The starting design is an antibody Fv set against TolB protein from Alteribacillus bidgolensis, or possibly one domain of it. All structures and binding effects here are computed estimates that only experiments could confirm.

Target sequence: MAPERYEGEDGFFQIAAISAGSDIKEVCRNEAFHSLMPYGSRPQIIKTEIHSQEACFIFPSSDQPLELEEQTAFIVRYPSPVYIQDEQYNYFILWASKDEIHEFVSTLAFINT

Starting design: VH: QVQLVQSGAEVKKPGESVKVSCKASGYTFTGYYIHWVRQAPGQGLEWMGWINPKSGSTQYNEKFKGRVTITADKSTSTAYMELSSLRSEDTAVYYCARSLRLLDYWGQGTTVTVSS VL: DIQMTQSPSSLSASVGDRVTITCKASQNINRYLAWYQQKPGKAPKLLISSAYPFLSGVPSRFSGSGSGTDFTLTISSLQPEDFATYFCQQSKGKPLTFGQGTKVEIK

In silico complex, binder last:
């Protein structure tokens, strides 16, 4: 089983909430380089920021199997931790194609309630 | 729907080789890594290596490097694991499993018995 | 290699019991930990991923917690179909490594 996947006419995306350490540089490096190699042998990590929250993109090197070949990731810190079933989560992760990930990211908003 | 069907049980003598097959169906074979994992009787699981079926690129657990060869045949959607110079401690159930980010589907296992 | 140590090696429990299984890594694996369930004569089945939570098709009584080196699988109310062996597995480092397993038996 895999994280929840959402598909449409123009592509797909997947999302998850994750719990990790406070240093987003290490969070992004750990995702990019873990041993199942979802981003290939030489992924590129690009630091960025949205809505005043630290973030990163992870771009694959495209030497993975076909389903992973163009899959990118975007990781951003929540402004405030999210609680799901009494567990705390501090980062949002989004996967989409290289061509579509910026469009999906541009639609992200954090609701302060 | 997604299936990984492995070849049947094998009985071998020390010093021989074994080749186990893993036929995939219900998904795009070149879309996923294929891993090989073994389990000795009453023991835990031990990762042997993987292949990218698209490129044929492999990585092996150093413990088995030199004795294990993992291959894939795109035309039949079948992965293979060959273990040479068999020893009694190689007696185990051998599994194939696919992955993107997780080992989500496993074959039924192939029992290999090595006895003198 | 990153060693994964589970405890206990086995336990006996009754239907309805709360069961807790622990897994300890020999070095920091962050959240790259998965749990598998294996019934006799069957292949392992992916149950929970700490790296990618919210896997579909898993009963809500199963939960995983922890990060870094110490991880816990909890079954809140044990059911008859839950009697099995449970393995943890790390994917932070190479080679991929598994815990030695925890057998959950009927009391």
């Amino acid at each position: 089983m895999a994280p929840e996947r959402y598909e449409g006419e123009d592509g797909f995306f997947q999302i998850a909430a994750i719990s990790a350490g406070s240093d987003i540089k290490e969070v992004c490096r750990n995702e990019a380089f873990h041993s199942l190699m979802p981003y290939g042998s030489r992924p590129q990590i690009i630091k960025t920021e949205i809505h005043s929250q630290e973030a990163c993109f992870i771009f694959p090197s495209s030497d993975q199997p076909l389903e992973l070949e163009e899959q990118t990731a975007f990781i951003v810190r929540y402004p405030s931790p999210v609680y799901i079933q009494d567990e705390q989560y501090n980062y949002f992760i989004l996967w989409a194609s290289k061509d579509e990930i910026h469009e999906f990211v541009s639609t992200l908003a954090f609701i302060n309630t | 729907q997604v299936q990984l069907v492995q070849s049947g049980a094998e009985v071998k003598k020390p010093g021989e080789s074994v080749k186990v097959s893993c036929k995939a169906s219900g998904y795009t074979f070149t879309g996923y890594y294929i891993h090989w994992v073994r389990q000795a009787p009453g023991q835990g699981l031990e990762w042997m290596g993987w292949i990218n079926p698209k490129s044929g690129s492999t990585q092996y657990n150093e413990k088995f490097k030199g004795r294990v060869t993992i291959t894939a045949d795109k035309s039949t959607s079948t992965a293979y694991m060959e273990l040479s110079s068999l020893r009694s401690e190689d007696t185990a159930v051998y599994y194939c499993a696919r992955s993107l980010r997780l080992l989500d589907y496993w074959g039924q296992g192939t029992t290999v018995t090595v006895s003198s | 290699d990153i060693q994964m140590t589970q405890s206990p090696s086995s336990l006996s429990a009754s239907v309805g019991d709360r069961v807790t299984i622990t897994c300890k890594a020999s070095q920091n694996i962050n959240r790259y930990l998965a749990w598998y369930q294996q019934k006799p004569g069957k292949a392992p089945k992916l149950l929970i991923s700490s790296a990618y939570p919210f896997l579909s098709g898993v009963p809500s009584r199963f939960s995983g917690s922890g990060s870094g080196t110490d991880f816990t699988l909890t079954i809140s109310s044990l059911q008859p179909e839950d009697f099995a062996t449970y393995f943890c597995q790390q994917s932070k480092g190479k080679p991929l490594t598994f815990g030695q397993g925890t057998k959950v038996e009927i009391k």

Numbering runs sequentially along each chain, with no antibody scheme. Binder residues are marked VH or VL; all others are the target's.

VH lies along the stretch from Asp63 to Glu69 and reaches Pro38 and Trp95 with CDR-H3. VL meets Asn30, Glu31, His34, Ser35 and the target's N-terminus. Both chains touch the loop carrying Leu36 and Met37.

## Design 1: VH 33

The first swap is histidine in place of VH Tyr33, which hydrogen-bonds to the Met37 backbone and packs against Met37 and Pro65. Would this make a poorer binder? Yes, a far poorer one is predicted.

No reliable pose emerges, so new contacts are unknown. Histidine may be too short to reach the backbone while covering both nonpolar side chains.

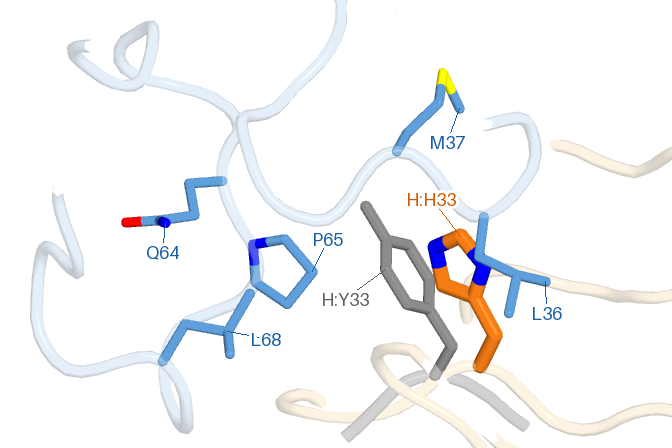
Histidine in place of VH Tyr33 near Met37 and Pro65, with the old side chain gray, the new one orange and target residues blue. In every panel, a dashed line is a polar contact in that particular model; the discussion ignores those that don't recur across predictions.

## Design 2: VL 52

Next comes isoleucine in place of VL Tyr52, which rests on Pro3 and Trp95 and hydrogen-bonds to Glu31 and His34. Is this stronger or weaker than the best design so far? Weaker, by prediction.

Isoleucine keeps only Pro3, and the distant salt bridge from VH Lys54 to Glu69 disappears. Losing the ring and hydroxyl probably leaves this partly polar patch poorly matched.

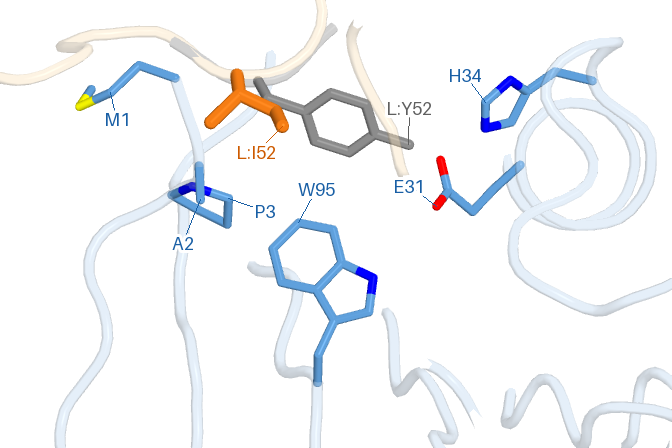
Isoleucine in place of VL Tyr52, with Pro3, Glu31, His34 and Trp95.

## Design 3: VH 54

This design has arginine in place of VH Lys54, which hydrogen-bonds to the Gln64 backbone and forms a salt bridge with Glu69. Can we order it without worrying about losing binding? Yes, predicted binding holds about steady.

Arginine keeps both interactions and adds packing on Pro65, Leu66 and Glu69. Either long, positive side chain seems to serve. Lysine stays.

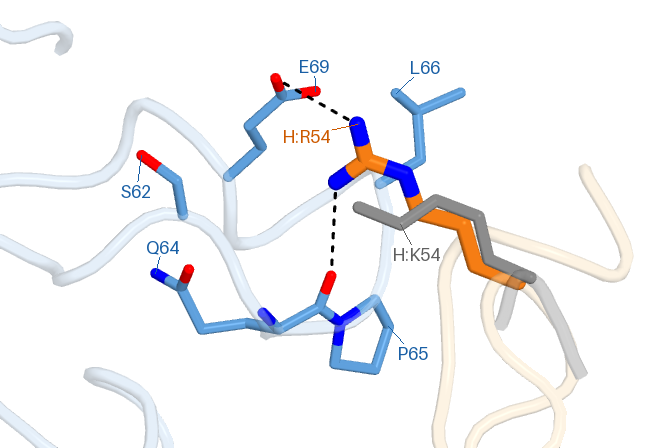
Arginine in place of VH Lys54, with Gln64, Pro65, Leu66 and Glu69.

## Design 4: VH 104 and VL 31

Here we have tyrosine in place of VH Asp104 and lysine in place of VL Arg31. The originals only graze Met1 and Ser19, respectively. What is this likely to do to binding? Diminish it, the prediction says.

The lysine packs on Ser19 and pairs with Glu87, while the tyrosine brushes Ala2 and Glu4. The pose shifts, parting VH Leu100 from Glu67 and VL Tyr52 from Pro3. Such losses may outweigh the new salt bridge, and either swap could be responsible.

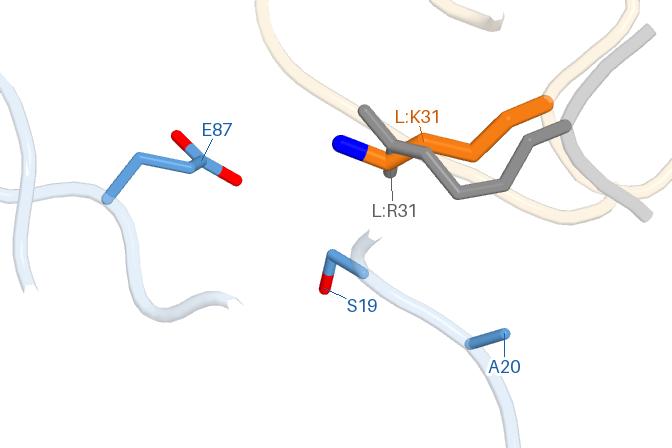
Lysine in place of VL Arg31, with Ser19, Ala20 and Glu87.

## Design 5: VL 30 and 53

Take leucine in place of VL Asn30, which hydrogen-bonds to the target's Asn30, and phenylalanine in place of VL Pro53, which skims Ala17 and Tyr89. Is the pair worth pursuing? No, it is predicted to bind far worse.

Leucine touches the target's Asn30 but cannot hydrogen-bond through its side chain, and phenylalanine meets Arg5. The binder shifts, and CDR-L2 loses contacts with Met1, Pro3 and Tyr89. The missing bond or a reshaped loop could be the cause.

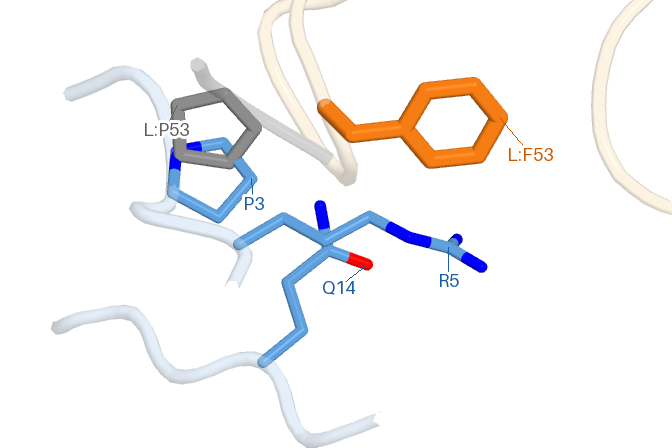
Phenylalanine in place of VL Pro53 near Pro3, Arg5 and Gln14, with the old binder laid onto the new pose.

## Design 6: VL 94 and 95

Suppose we put arginine in place of VL Lys94, which lies against Ser35 and Met37, and asparagine in place of VL Pro95, which has no lasting target contact. Would binding be poorer? Yes, much poorer in the prediction.

Arginine only grazes Ser35, asparagine makes no stable contact, and CDR-L2 loses Met1, Ala2 and Tyr89. Proline may have held CDR-L3 in shape, though its effect is not isolated.

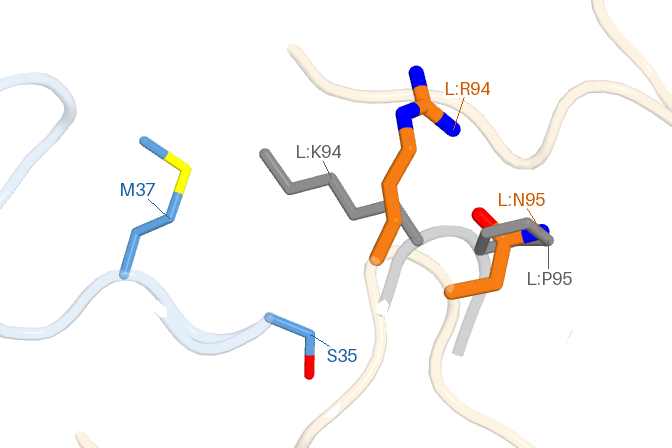
Arginine in place of VL Lys94 and asparagine in place of VL Pro95, with Ser35 and Met37.

## Design 7: VL 32 and 51

This pair is valine in place of VL Tyr32 and isoleucine in place of VL Ala51. The tyrosine packs on Asn30 and His34 and hydrogen-bonds to Glu31's side chain and backbone; the alanine just reaches Ile18. Stronger or weaker? Far weaker, as modelled.

The complex has no dependable pose. Valine could not reproduce tyrosine's hydrogen bonds, and isoleucine may crowd its surroundings.

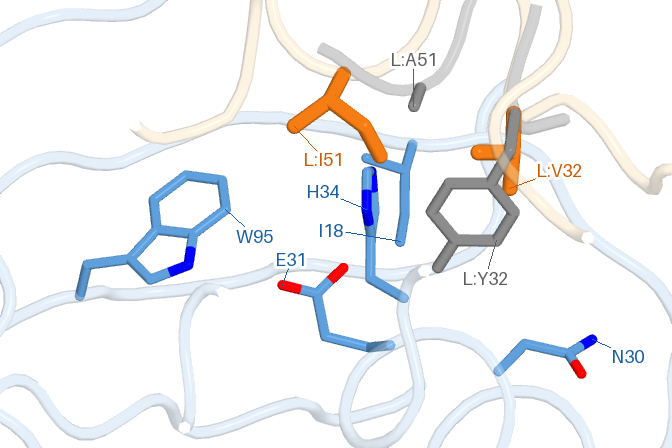
Valine in place of VL Tyr32 and isoleucine in place of VL Ala51, with Ile18, Asn30, Glu31 and His34.

## Design 8: VH 100 and 104

Now try glutamine in place of VH Leu100, which packs against Glu67 and Leu68, plus tyrosine in place of VH Asp104, which grazes Met1. Can we order this and expect to keep binding? No, predicted binding drops sharply.

Glutamine retains only Leu68, and tyrosine finds no steady partner. The pose moves, breaking the bonds from VH Gly31 to Glu67 and VH Lys54 to Glu69. Polar glutamine may suit Leu68 poorly, but the tyrosine, also present in design 4, could contribute.

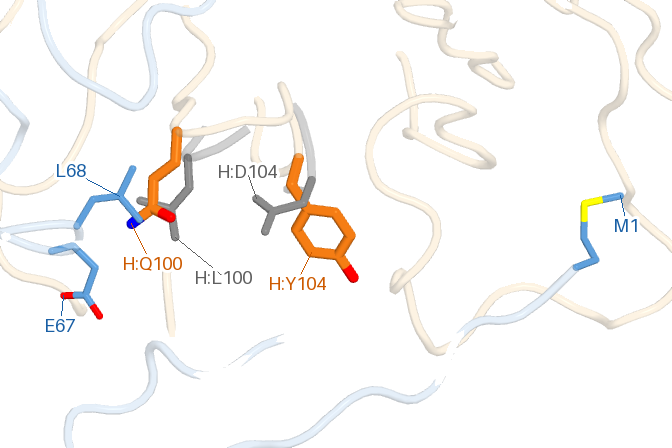
Glutamine in place of VH Leu100 and tyrosine in place of VH Asp104, with Met1, Glu67 and Leu68.

## Design 9: VH 52

Consider histidine in place of VH Asn52, which hydrogen-bonds to the Asp63 backbone and sits against Pro65. What is the likely effect on binding? A large predicted loss.

No trustworthy pose is found. The bulkier ring may not fit where a compact amide meets the backbone.

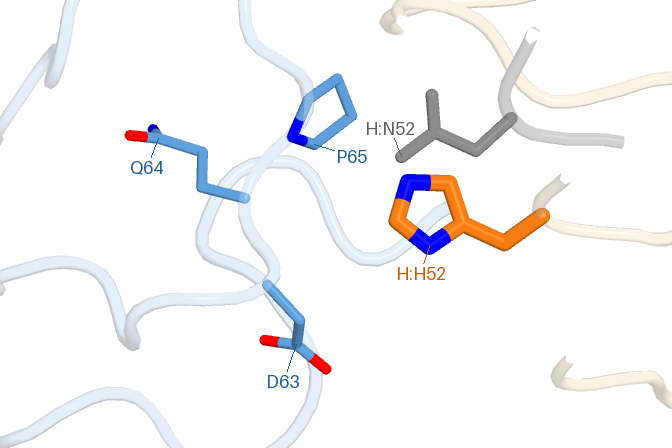
Histidine in place of VH Asn52, with Asp63, Gln64 and Pro65.

## Design 10: VH 31

This swap is isoleucine in place of VH Gly31, whose backbone hydrogen-bonds to that of Glu67. Is it worth pursuing for binding? No, computed binding is far worse.

The pose is again uncertain. A branched side chain plausibly blocks the close approach of the backbones or strains the loop.

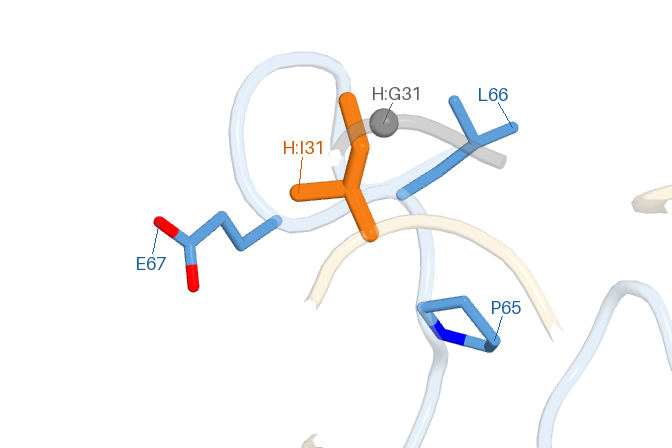
Isoleucine in place of VH Gly31, with Pro65, Leu66 and Glu67.

## Design 11: VH 99

Suppose there were threonine in place of VH Ser99, which only brushes Leu36. Would the binder be poorer? Yes, it is expected to be far poorer.

Threonine brushes Leu36 too, but VH Thr30 and VH Gly31 lose their backbone bonds to Leu66 and Glu67, and the Glu69 salt bridge goes. The local contact does not explain this; perhaps the added methyl displaces neighboring loops.

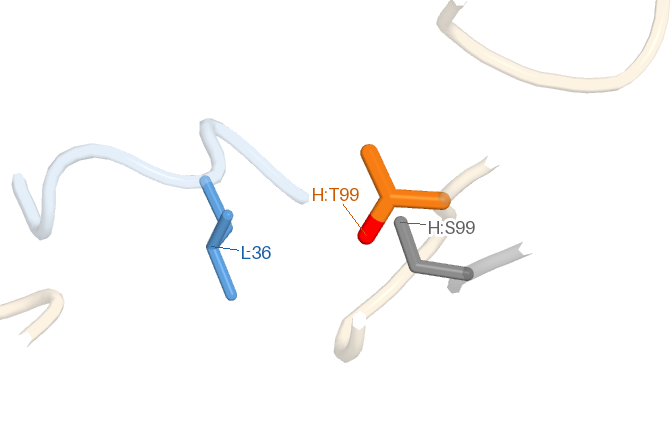
Threonine in place of VH Ser99, with Leu36.

## Design 12: VH 32 and 33

Here are phenylalanine in place of VH Tyr32, which leans on Glu67, and leucine in place of VH Tyr33, the partner of Met37 and Pro65. Is this stronger or weaker than the best design so far? Much weaker, by prediction.

Phenylalanine keeps Glu67, but leucine trades the tyrosine's contacts for Leu36, and VH Thr30 loses its bond to Leu66. Design 1 makes the loss of VH Tyr33 the likelier cause.

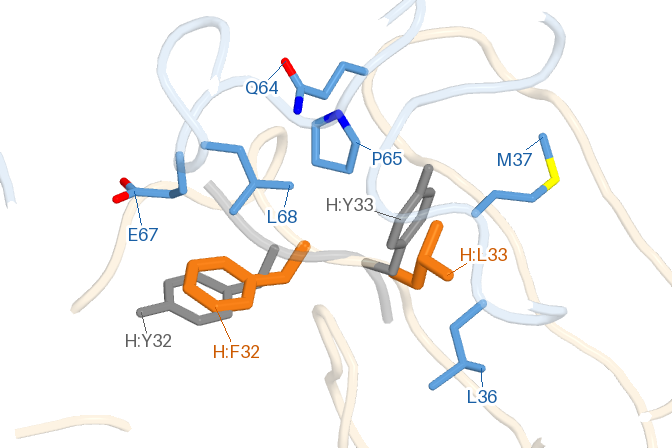
Phenylalanine in place of VH Tyr32 and leucine in place of VH Tyr33, with Leu36, Met37, Pro65 and Glu67.

## Design 13: VH 101 and VL 93

Next are tyrosine in place of VH Arg101 and valine in place of VL Gly93. The arginine packs on Pro38 and Trp95 and hydrogen-bonds to Gln71; the glycine's backbone bonds to Ser35. Can we order this without fear of losing binding? Yes, predicted binding improves, and both swaps carry forward.

Tyrosine nestles among Phe12, Pro38, Leu68 and Trp95, while valine only grazes Ser35. VL Phe54 leaves Tyr89 for Gln14 and Trp95. An aromatic ring plausibly suits this nonpolar patch better than a charge, although neither swap is tested alone.

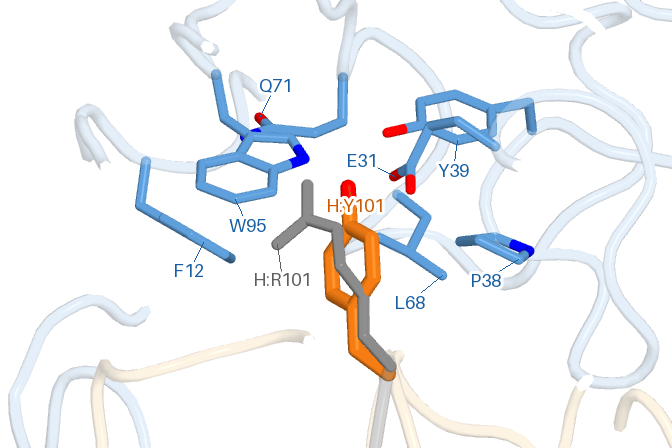
Tyrosine in place of VH Arg101, with Phe12, Pro38, Leu68 and Trp95.

## Design 14: VL 52 and 53

On that new background come glutamine in place of VL Tyr52, now touching Glu31, His34 and Trp95, and leucine in place of VL Pro53, now against Ala16. What will this probably do to binding? Weaken it, according to the model.

Glutamine just reaches Pro3, and leucine packs on Pro3 and Gln14. Both VH Tyr101 and VL Phe54 lose Trp95, suggesting that the original pair helps organize the packing around it.

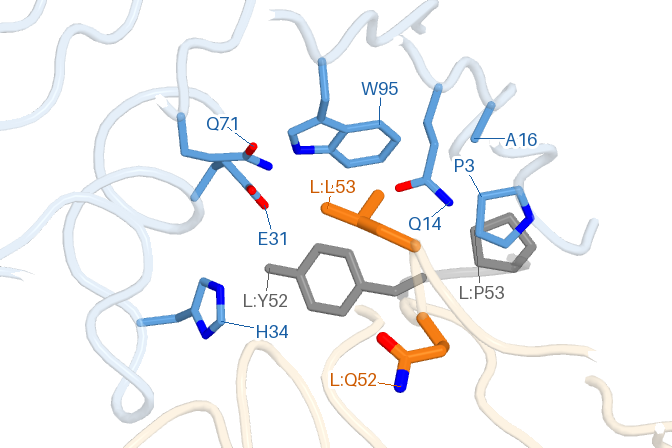
Glutamine in place of VL Tyr52 and leucine in place of VL Pro53, with Pro3, Gln14, Glu31, His34 and Trp95.

## Design 15: VH 33 and VL 52

This design puts arginine in place of VH Tyr33, still against Met37 and Pro65, and serine in place of VL Tyr52, beside Glu31, His34 and Trp95. Is it worth pursuing? No, it is predicted to bind far worse than the best design so far.

No convincing pose results. Removing either tyrosine alone lowered predicted binding earlier, so both swaps probably contribute.

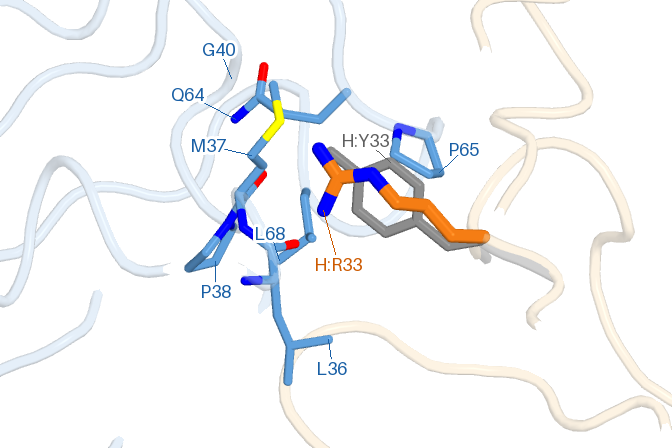
Arginine in place of VH Tyr33 near Met37 and Pro65, with the variant laid onto the earlier design's pose.

## Design 16: VL 92

Suppose we put glycine in place of VL Lys92, which lightly touches Asn30, His34 and Ser35. Would this be a poorer binder? No, a better one is predicted, and the swap is kept.

Glycine only grazes Ser35, but VL Ser91 gains a hydrogen bond to His34 as VL Tyr52 gives up its own. VH Tyr101 adds packing on Tyr39 and Gln71. Dropping a long, little-used side chain may let the interface settle.

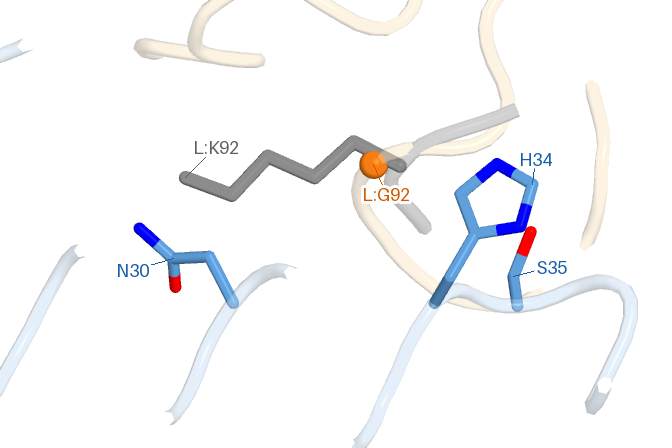
Glycine in place of VL Lys92, with Asn30, His34 and Ser35.

## The resulting design

The overall best is design 16, with tyrosine in place of VH Arg101, glycine in place of VL Lys92 and valine in place of VL Gly93. It is predicted to bind far better than the start, with a confidently modelled interface.

Final sequence: VH: QVQLVQSGAEVKKPGESVKVSCKASGYTFTGYYIHWVRQAPGQGLEWMGWINPKSGSTQYNEKFKGRVTITADKSTSTAYMELSSLRSEDTAVYYCARSLYLLDYWGQGTTVTVSS VL: DIQMTQSPSSLSASVGDRVTITCKASQNINRYLAWYQQKPGKAPKLLISSAYPFLSGVPSRFSGSGSGTDFTLTISSLQPEDFATYFCQQSGVKPLTFGQGTKVEIK

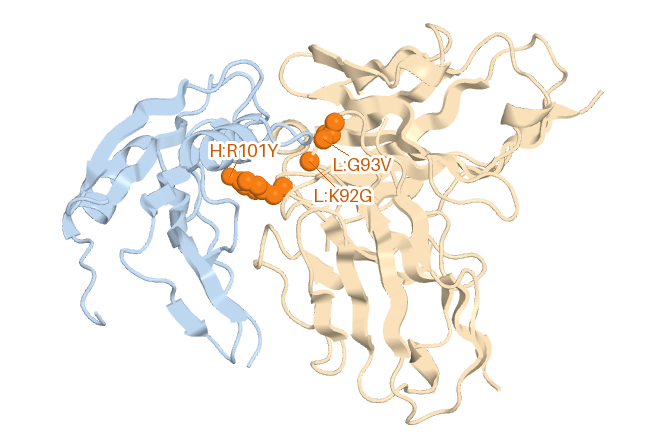
The whole final complex, with the target pale blue, the binder pale orange and side chains that differ from the start as orange spheres.

## What this target wants

Along Asp63 to Glu69, the predictions favor close hydrogen bonding to the target's backbone, with glycine at VH 31, asparagine at VH 52, and lysine or arginine at VH 54 facing Glu69. They favor tyrosine at VH 33 against Met37 and Pro65, and at VL 52 beside Trp95. Paired swaps suggest, less firmly, tyrosine at VH 101 among Pro38, Leu68 and Trp95, leucine at VH 100, and tyrosine at VL 32 for Glu31. Near His34 and Ser35, glycine is preferred to lysine at VL 92.

The predictions argue against replacing these tyrosines or adding bulk at VH 31, VH 52 or VH 99, where even a methyl is costly. Designs that remove VL Pro53 or VL Pro95 also fare worse, though always alongside another swap.